Side-chain replacements in a minibinder against a FAS1-like dehydratase domain

The target is a bacterial FAS1-like dehydratase domain-containing protein, and the sequence given may be just one domain of it. Its binding site combines helices bearing hydrophobic and acidic side chains with neighboring strands and loops.

Target sequence: MVEFKTISYEAVTVGERFMSDDFLIKPEDVETFAFAVDDHHPWYFEDSPFGGKIAHPVLLGNQALLMRHSKYIVPAGLHAKMHFEFVEPIRVGMRVRTRGKVIDKYEKRGRHYMATEFETRDEENGTVLTRGRFTQMIFPESGVHRETTNG

Starting binder sequence: MIRFKLEGVDGVVGGLTEEEKRELEDRVGEEEGEFFLLDDPDEDLSIAVEYKRRGDKIVIRIFIRYGELVSDTIIVLDEDGTIVKVFEIT

Predicted complex (target, then binder):
Amino acid sequence: MVEFKTISYEAVTVGERFMSDDFLIKPEDVETFAFAVDDHHPWYFEDSPFGGKIAHPVLLGNQALLMRHSKYIVPAGLHAKMHFEFVEPIRVGMRVRTRGKVIDKYEKRGRHYMATEFETRDEENGTVLTRGRFTQMIFPESGVHRETTNG
Amino acid sequence: MIRFKLEGVDGVVGGLTEEEKRELEDRVGEEEGEFFLLDDPDEDLSIAVEYKRRGDKIVIRIFIRYGELVSDTIIVLDEDGTIVKVFEIT
Repeated sequence: MVEFKTISYEAVTVGERFMSDDFLIKPEDVETFAFAVDDHHPWYFEDSPFGGKIAHPVLLGNQALLMRHSKYIVPAGLHAKMHFEFVEPIRVGMRVRTRGKVIDKYEKRGRHYMATEFETRDEENGTVLTRGRFTQMIFPESGVHRETTNG
Repeated sequence: MIRFKLEGVDGVVGGLTEEEKRELEDRVGEEEGEFFLLDDPDEDLSIAVEYKRRGDKIVIRIFIRYGELVSDTIIVLDEDGTIVKVFEIT
């Protein structure tokens, strides 16, 4: 069994690739996500013109974040930018997979950043559903690190 | 009141202090509400929580803002307070 190391600015290399596990688009996940983000469009809860329910377009952002776990322990983190291109409807019942590549890493005002591009496809036929790019901050330690305050 | 524990989600909400995790566990109710775990304009840092019921589940959204940086996490609890789903949003 390979133990992954925690993501760090030193360990990440430009050109490094990630691949998520496949992900089944389930009706419960589609409905719960739409509810959570307060988007009550009927196509998330009822049939759509595209054949059955479709997901909120941002649902696959979760997959784009999770693909890094194929190589690293990635604690909860912070990100500055995310850009999506929504290419085709995401239908319940699709099995999808996200692939990504590190396209840049840089320092800005004492903070370290990593930019990753990604693409999510329907596994059955290769149709691109979503393309995107995100930039995350990499801490020396995981997540937002705060000291205990004296209140 | 729904009782739950954040044990096993440290990697998901690892930006919260232990006190903030306990406050979250104590303040999430059975229907809906919203509150700040932290609101520190001097540090440009805030942690906002919204929760609401959907059927037999409670959906919790935790939004961390640190300047231009964000973290946005959804945690879904069943009626026993067990975490059944986590979404990270951006």

All structures and binding outcomes here are computed, and none comes from an experiment. Each variant is compared with the template, the best design so far, which is initially the starting binder. Replacements are always in the binder.

Problem 1. What does I89E, in strand 5, do to predicted binding?

Solution. Predicted binding is reduced, so I89 stays. Both side chains rest against target F33, but glutamate probably pays a price for bringing a charge to that hydrophobic ring.

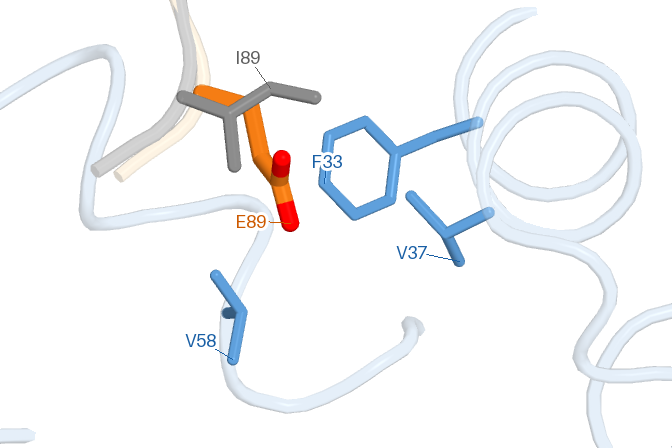
I89E beside target F33, V37 and V58, with the old side chain gray, the new one orange and target residues blue. These views use one predicted model apiece and draw its polar contacts as dashes; the description keeps to bonds found in a majority of the models.

Problem 2. How does a variant with R54M in strand 2 and L69I in strand 4 rank?

Solution. It ranks lower and is dropped. Methionine keeps contact with target E31 and F35 and adds T32, but lacks arginine's salt bridge to E31. Isoleucine retains target L78, A80 and M137 but leaves H79, whose backbone hydrogen bond with binder V70 also disappears. Either replacement could be responsible.

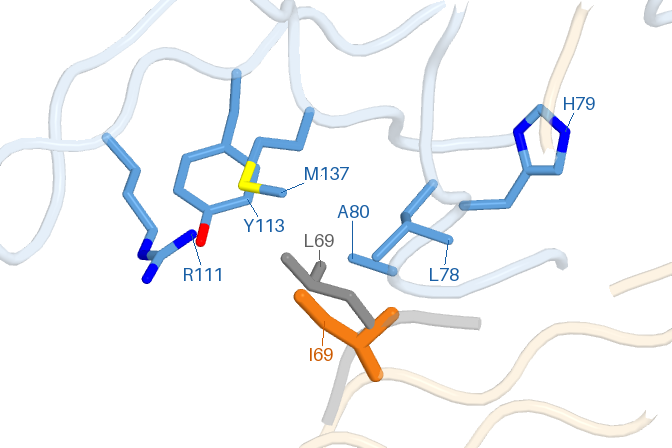
L69I among target L78, H79, A80 and M137.

Problem 3. What follows from K52T in strand 2?

Solution. This variant is expected to be a far weaker binder, and K52 is retained. Lysine lies against target F35 and A36, hydrogen-bonds to the F35 backbone and forms a salt bridge with D38. Threonine is short and uncharged, so it probably cannot do the same, although the variant cannot be placed reliably on the target.

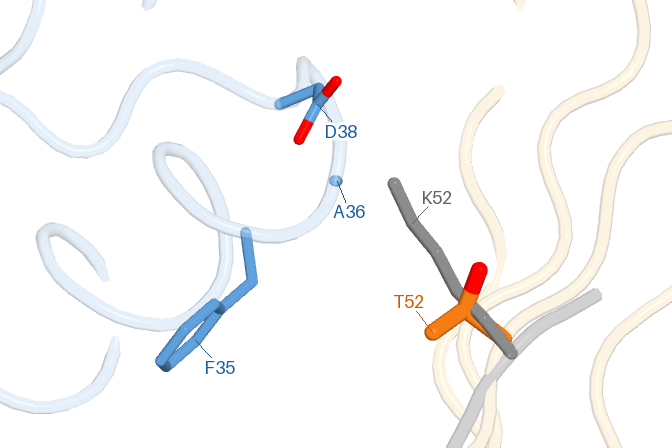
K52T with target F35, A36 and D38.

Problem 4. How does R61D, in strand 3, compare with the template?

Solution. It ranks far lower and is discarded. Arginine only grazes target A36 and V37, and aspartate makes no lasting contact. Binder I74 also loses target F33, while binder E50 no longer sits near target D38. A new negative charge near this acidic region may shift the binder's sheet.

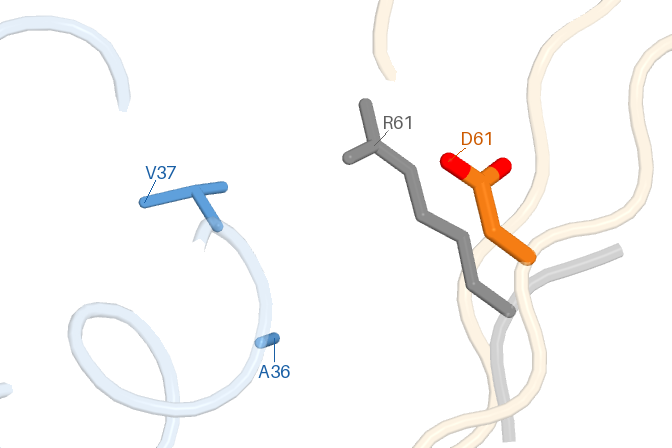
R61D near target A36 and V37.

Problem 5. What is the effect of T90A, at the end of strand 5?

Solution. Predicted binding is improved, and this variant becomes the template. Threonine sits against target H79, whereas alanine lightly brushes L65, G77, H79 and M82. Binder E88 gains a salt bridge with target R68. The smaller side chain may let the strand end settle more comfortably.

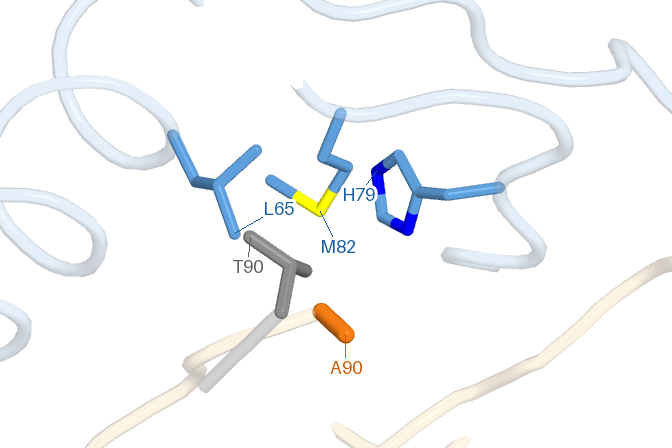
T90A with target L65, H79 and M82.

Problem 6. How do G67E in a loop and F87W in strand 5 fare together?

Solution. The pair is expected to enhance affinity, and both join T90A in the template. Glycine has no regular partner, while glutamate forms a salt bridge with target R111. Tryptophan preserves phenylalanine's contacts with target D29, F33, L59 and N62 and extends to T32. Charge pairing and a broader aromatic surface may both help, but their contributions cannot be separated.

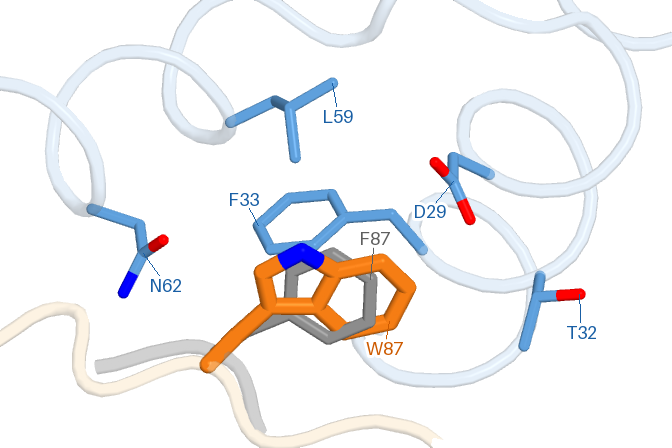
F87W against target D29, T32, F33, L59 and N62.

Problem 7. What happens with V12M in a loop and V59Q in strand 3?

Solution. The combination is computed to be strongly unfavorable, and neither is kept. Neither residue at position 12 holds a target contact. Glutamine, like valine, lies against target F35 and A36, and it adds hydrogen bonds to the T32 and A36 backbone. Burying a larger, polar group may cost more than those bonds return, though V12M cannot be ruled out.

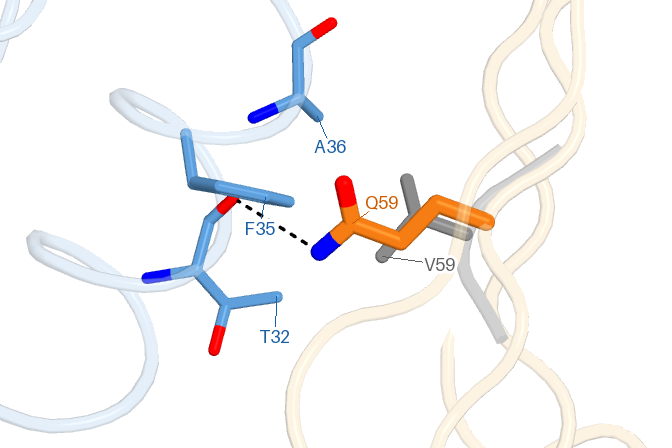
V59Q beside target T32, F35 and A36.

Problem 8. How does K52W, in strand 2, affect the design?

Solution. Predicted binding is greatly reduced, so lysine stays. Tryptophan still covers target F35 and A36 but loses the hydrogen bond to F35 and the salt bridge to D38. Binder E50 is no longer near the like-charged D38, which evidently does not compensate. Together with K52T, this suggests that the position needs lysine's reach and positive tip.

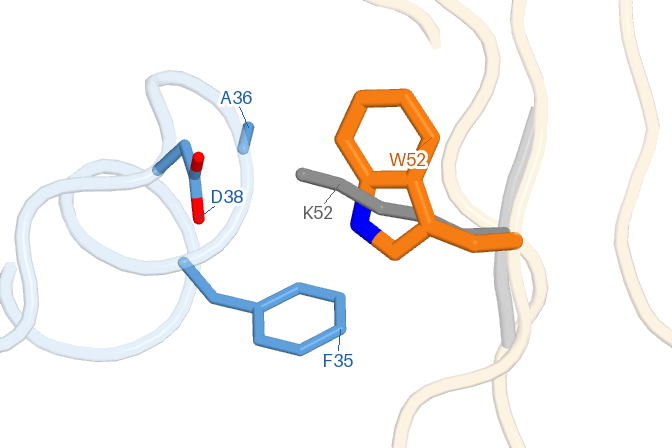
K52W with target F35, A36 and D38.

Problem 9. Where does a variant with G15F in a loop and S71A in strand 4 rank?

Solution. It ranks about level with the template, which stands. Phenylalanine keeps glycine's backbone hydrogen bond to target R146 and adds packing against L78, F139, V144 and R146. Binder D10 gains contact with target H69, and binder G11 a backbone hydrogen bond with target P75. Position 71 skims target G77 and L78 either way. The contacts do not explain why the larger interface brings no gain.

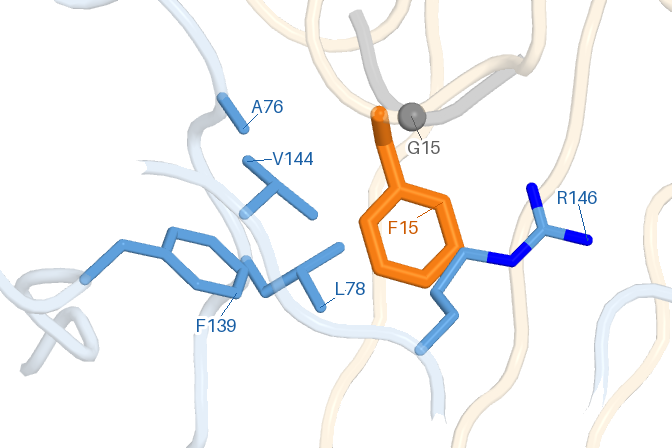
G15F among target L78, F139, V144 and R146.

Problem 10. What does L69M do in strand 4?

Solution. Predicted binding is essentially unchanged, and leucine remains. In this template leucine meets target L78, A80 and M137, and methionine adds H79. Either hydrophobic side chain seems to cover the patch adequately.

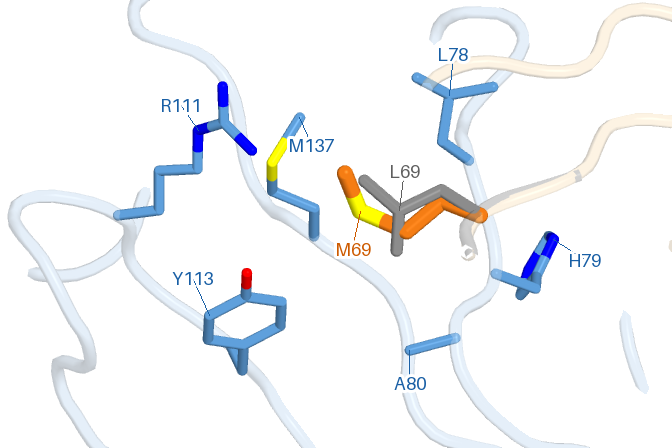
L69M with target L78, H79, A80 and M137.

Problem 11. What results from R61P in strand 3 with E67D in a loop?

Solution. The pair is expected to reduce affinity and is set aside. Proline trades arginine's contact with target V37 for a faint one with A36. Aspartate maintains the salt bridge to target R111, but binder Y66 loses its hydrogen bond to that residue. New contacts from binder L45, K52 and A90 to target R146, A36 and H79, respectively, do not make up the difference. Proline may distort the strand, or the shorter acid may reposition R111.

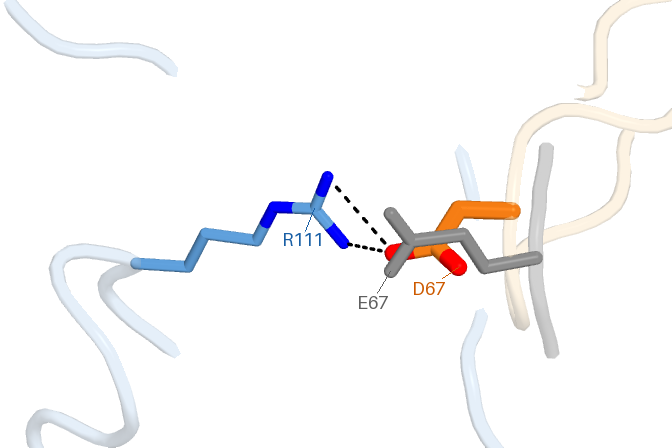
E67D beside target R111.

Problem 12. How does V86Q, in strand 5, fare?

Solution. It is computed to be roughly neutral and is not adopted. Both residues have only marginal contact with target N62, which may be why polarity matters little here.

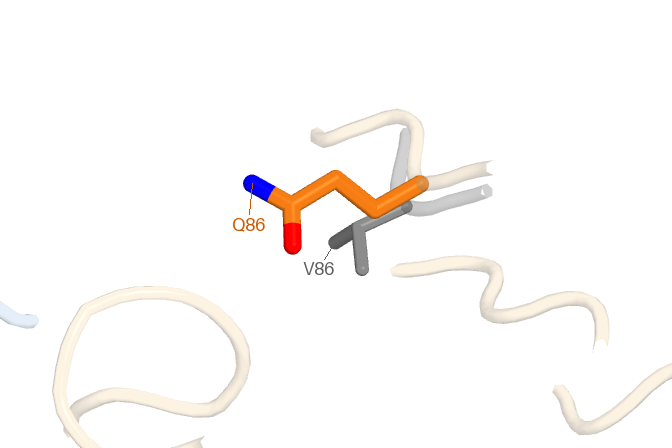
V86Q, with no target residue near enough to be drawn.

Problem 13. What comes of the charge reversal E88K in strand 5?

Solution. Expected affinity is about the same, so E88 stays. Both residues hydrogen-bond to target N62 through their backbone, and lysine adds contact with target L65. The earlier salt bridge to target R68 is already absent from this template, so the acid apparently contributes little.

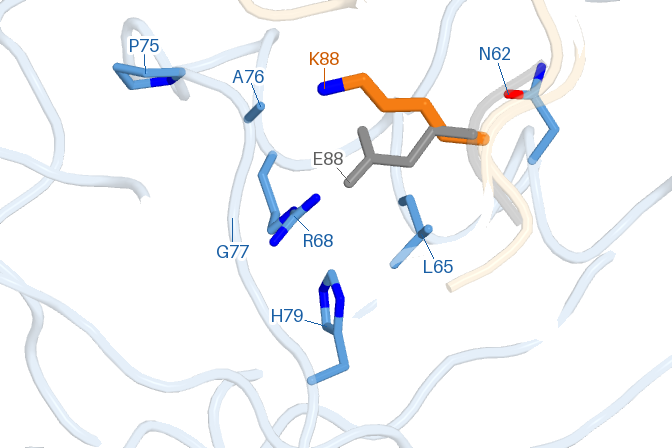
E88K near target N62, L65 and R68.

Problem 14. How do the loop replacements V12Y and V13F rank together?

Solution. The ranking hardly moves, and both valines remain. Position 12 gains a glancing contact with target A76 as position 13 loses its own. Neither ring appears to find a surface to settle against.

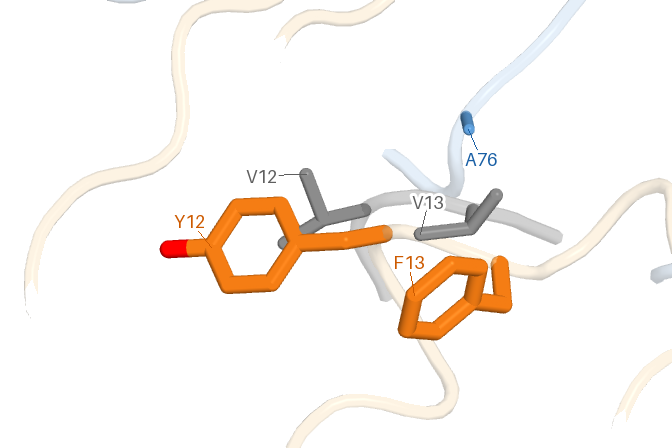
V12Y and V13F near target A76.

Problem 15. What does G11N do in the same loop?

Solution. It leaves predicted binding much as it was and is not carried forward. Glycine brushes target A76, and asparagine also reaches V74 and P75, probably too lightly to matter.

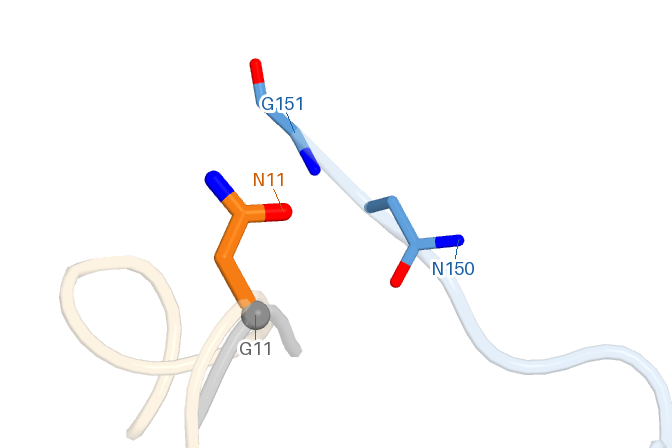
G11N with target N150 and G151.

Problem 16. What is the effect of V70S in strand 4?

Solution. The variant is expected to bind about as well as the template, which is retained. The hydrogen bond with target H79 runs from backbone to backbone, and serine supplies it just as valine does.

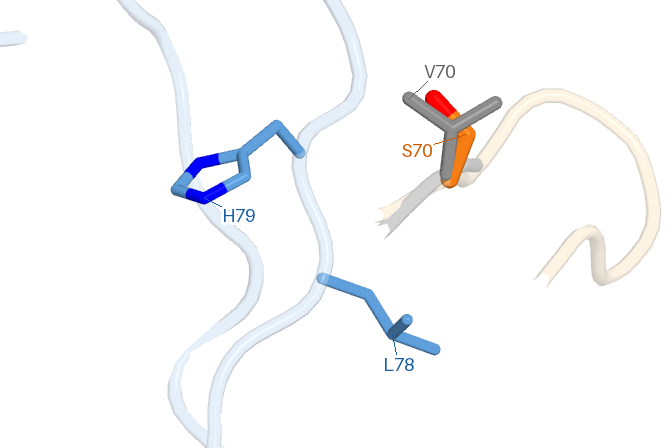
V70S beside target L78 and H79.

The best design overall carries G67E, F87W and T90A. It ranks far higher than the start, and its interface is predicted with confidence.

Final binder sequence: MIRFKLEGVDGVVGGLTEEEKRELEDRVGEEEGEFFLLDDPDEDLSIAVEYKRRGDKIVIRIFIRYEELVSDTIIVLDEDGTIVKVWEIA

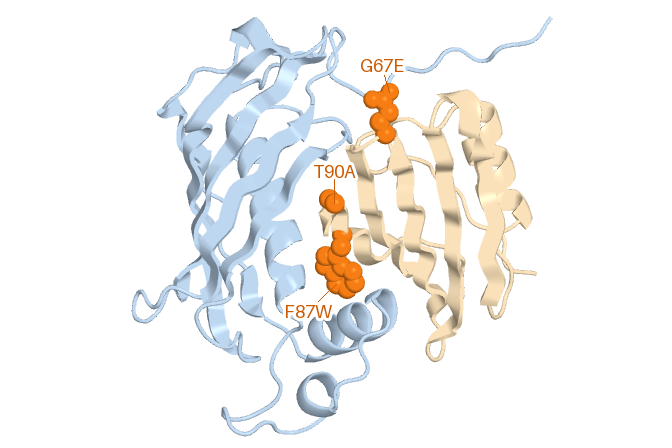
The final complex, with the target pale blue, the binder pale orange and the side chains changed by G67E, F87W and T90A as orange spheres.

The predictions favor a binder that covers target T32, F33, F35 and A36 with hydrophobic side chains, here V59, I74, V76, W87 and I89. Around these, positive K52, R54 and K85 pair with target D38, E31 and D29. Further along, leucine or methionine at binder position 69 covers target L78, A80 and M137, while binder E67 and E20 pair with target R111 and R146. The backbones of binder positions 15, 70 and 88 supply hydrogen bonds that survive the replacements tried. Alanine is preferred to threonine at 90, and E67 and W87 are supported as a pair.

The predictions argue against replacing K52 with threonine or tryptophan, and against acids at binder positions 61 and 89. Glutamine at 59, proline at 61, methionine at 54, isoleucine at 69 and aspartate at 67 are suspect, though each appears only alongside another replacement. Extra contacts from the binder loop spanning positions 11 to 15 bring no clear gain in predicted binding.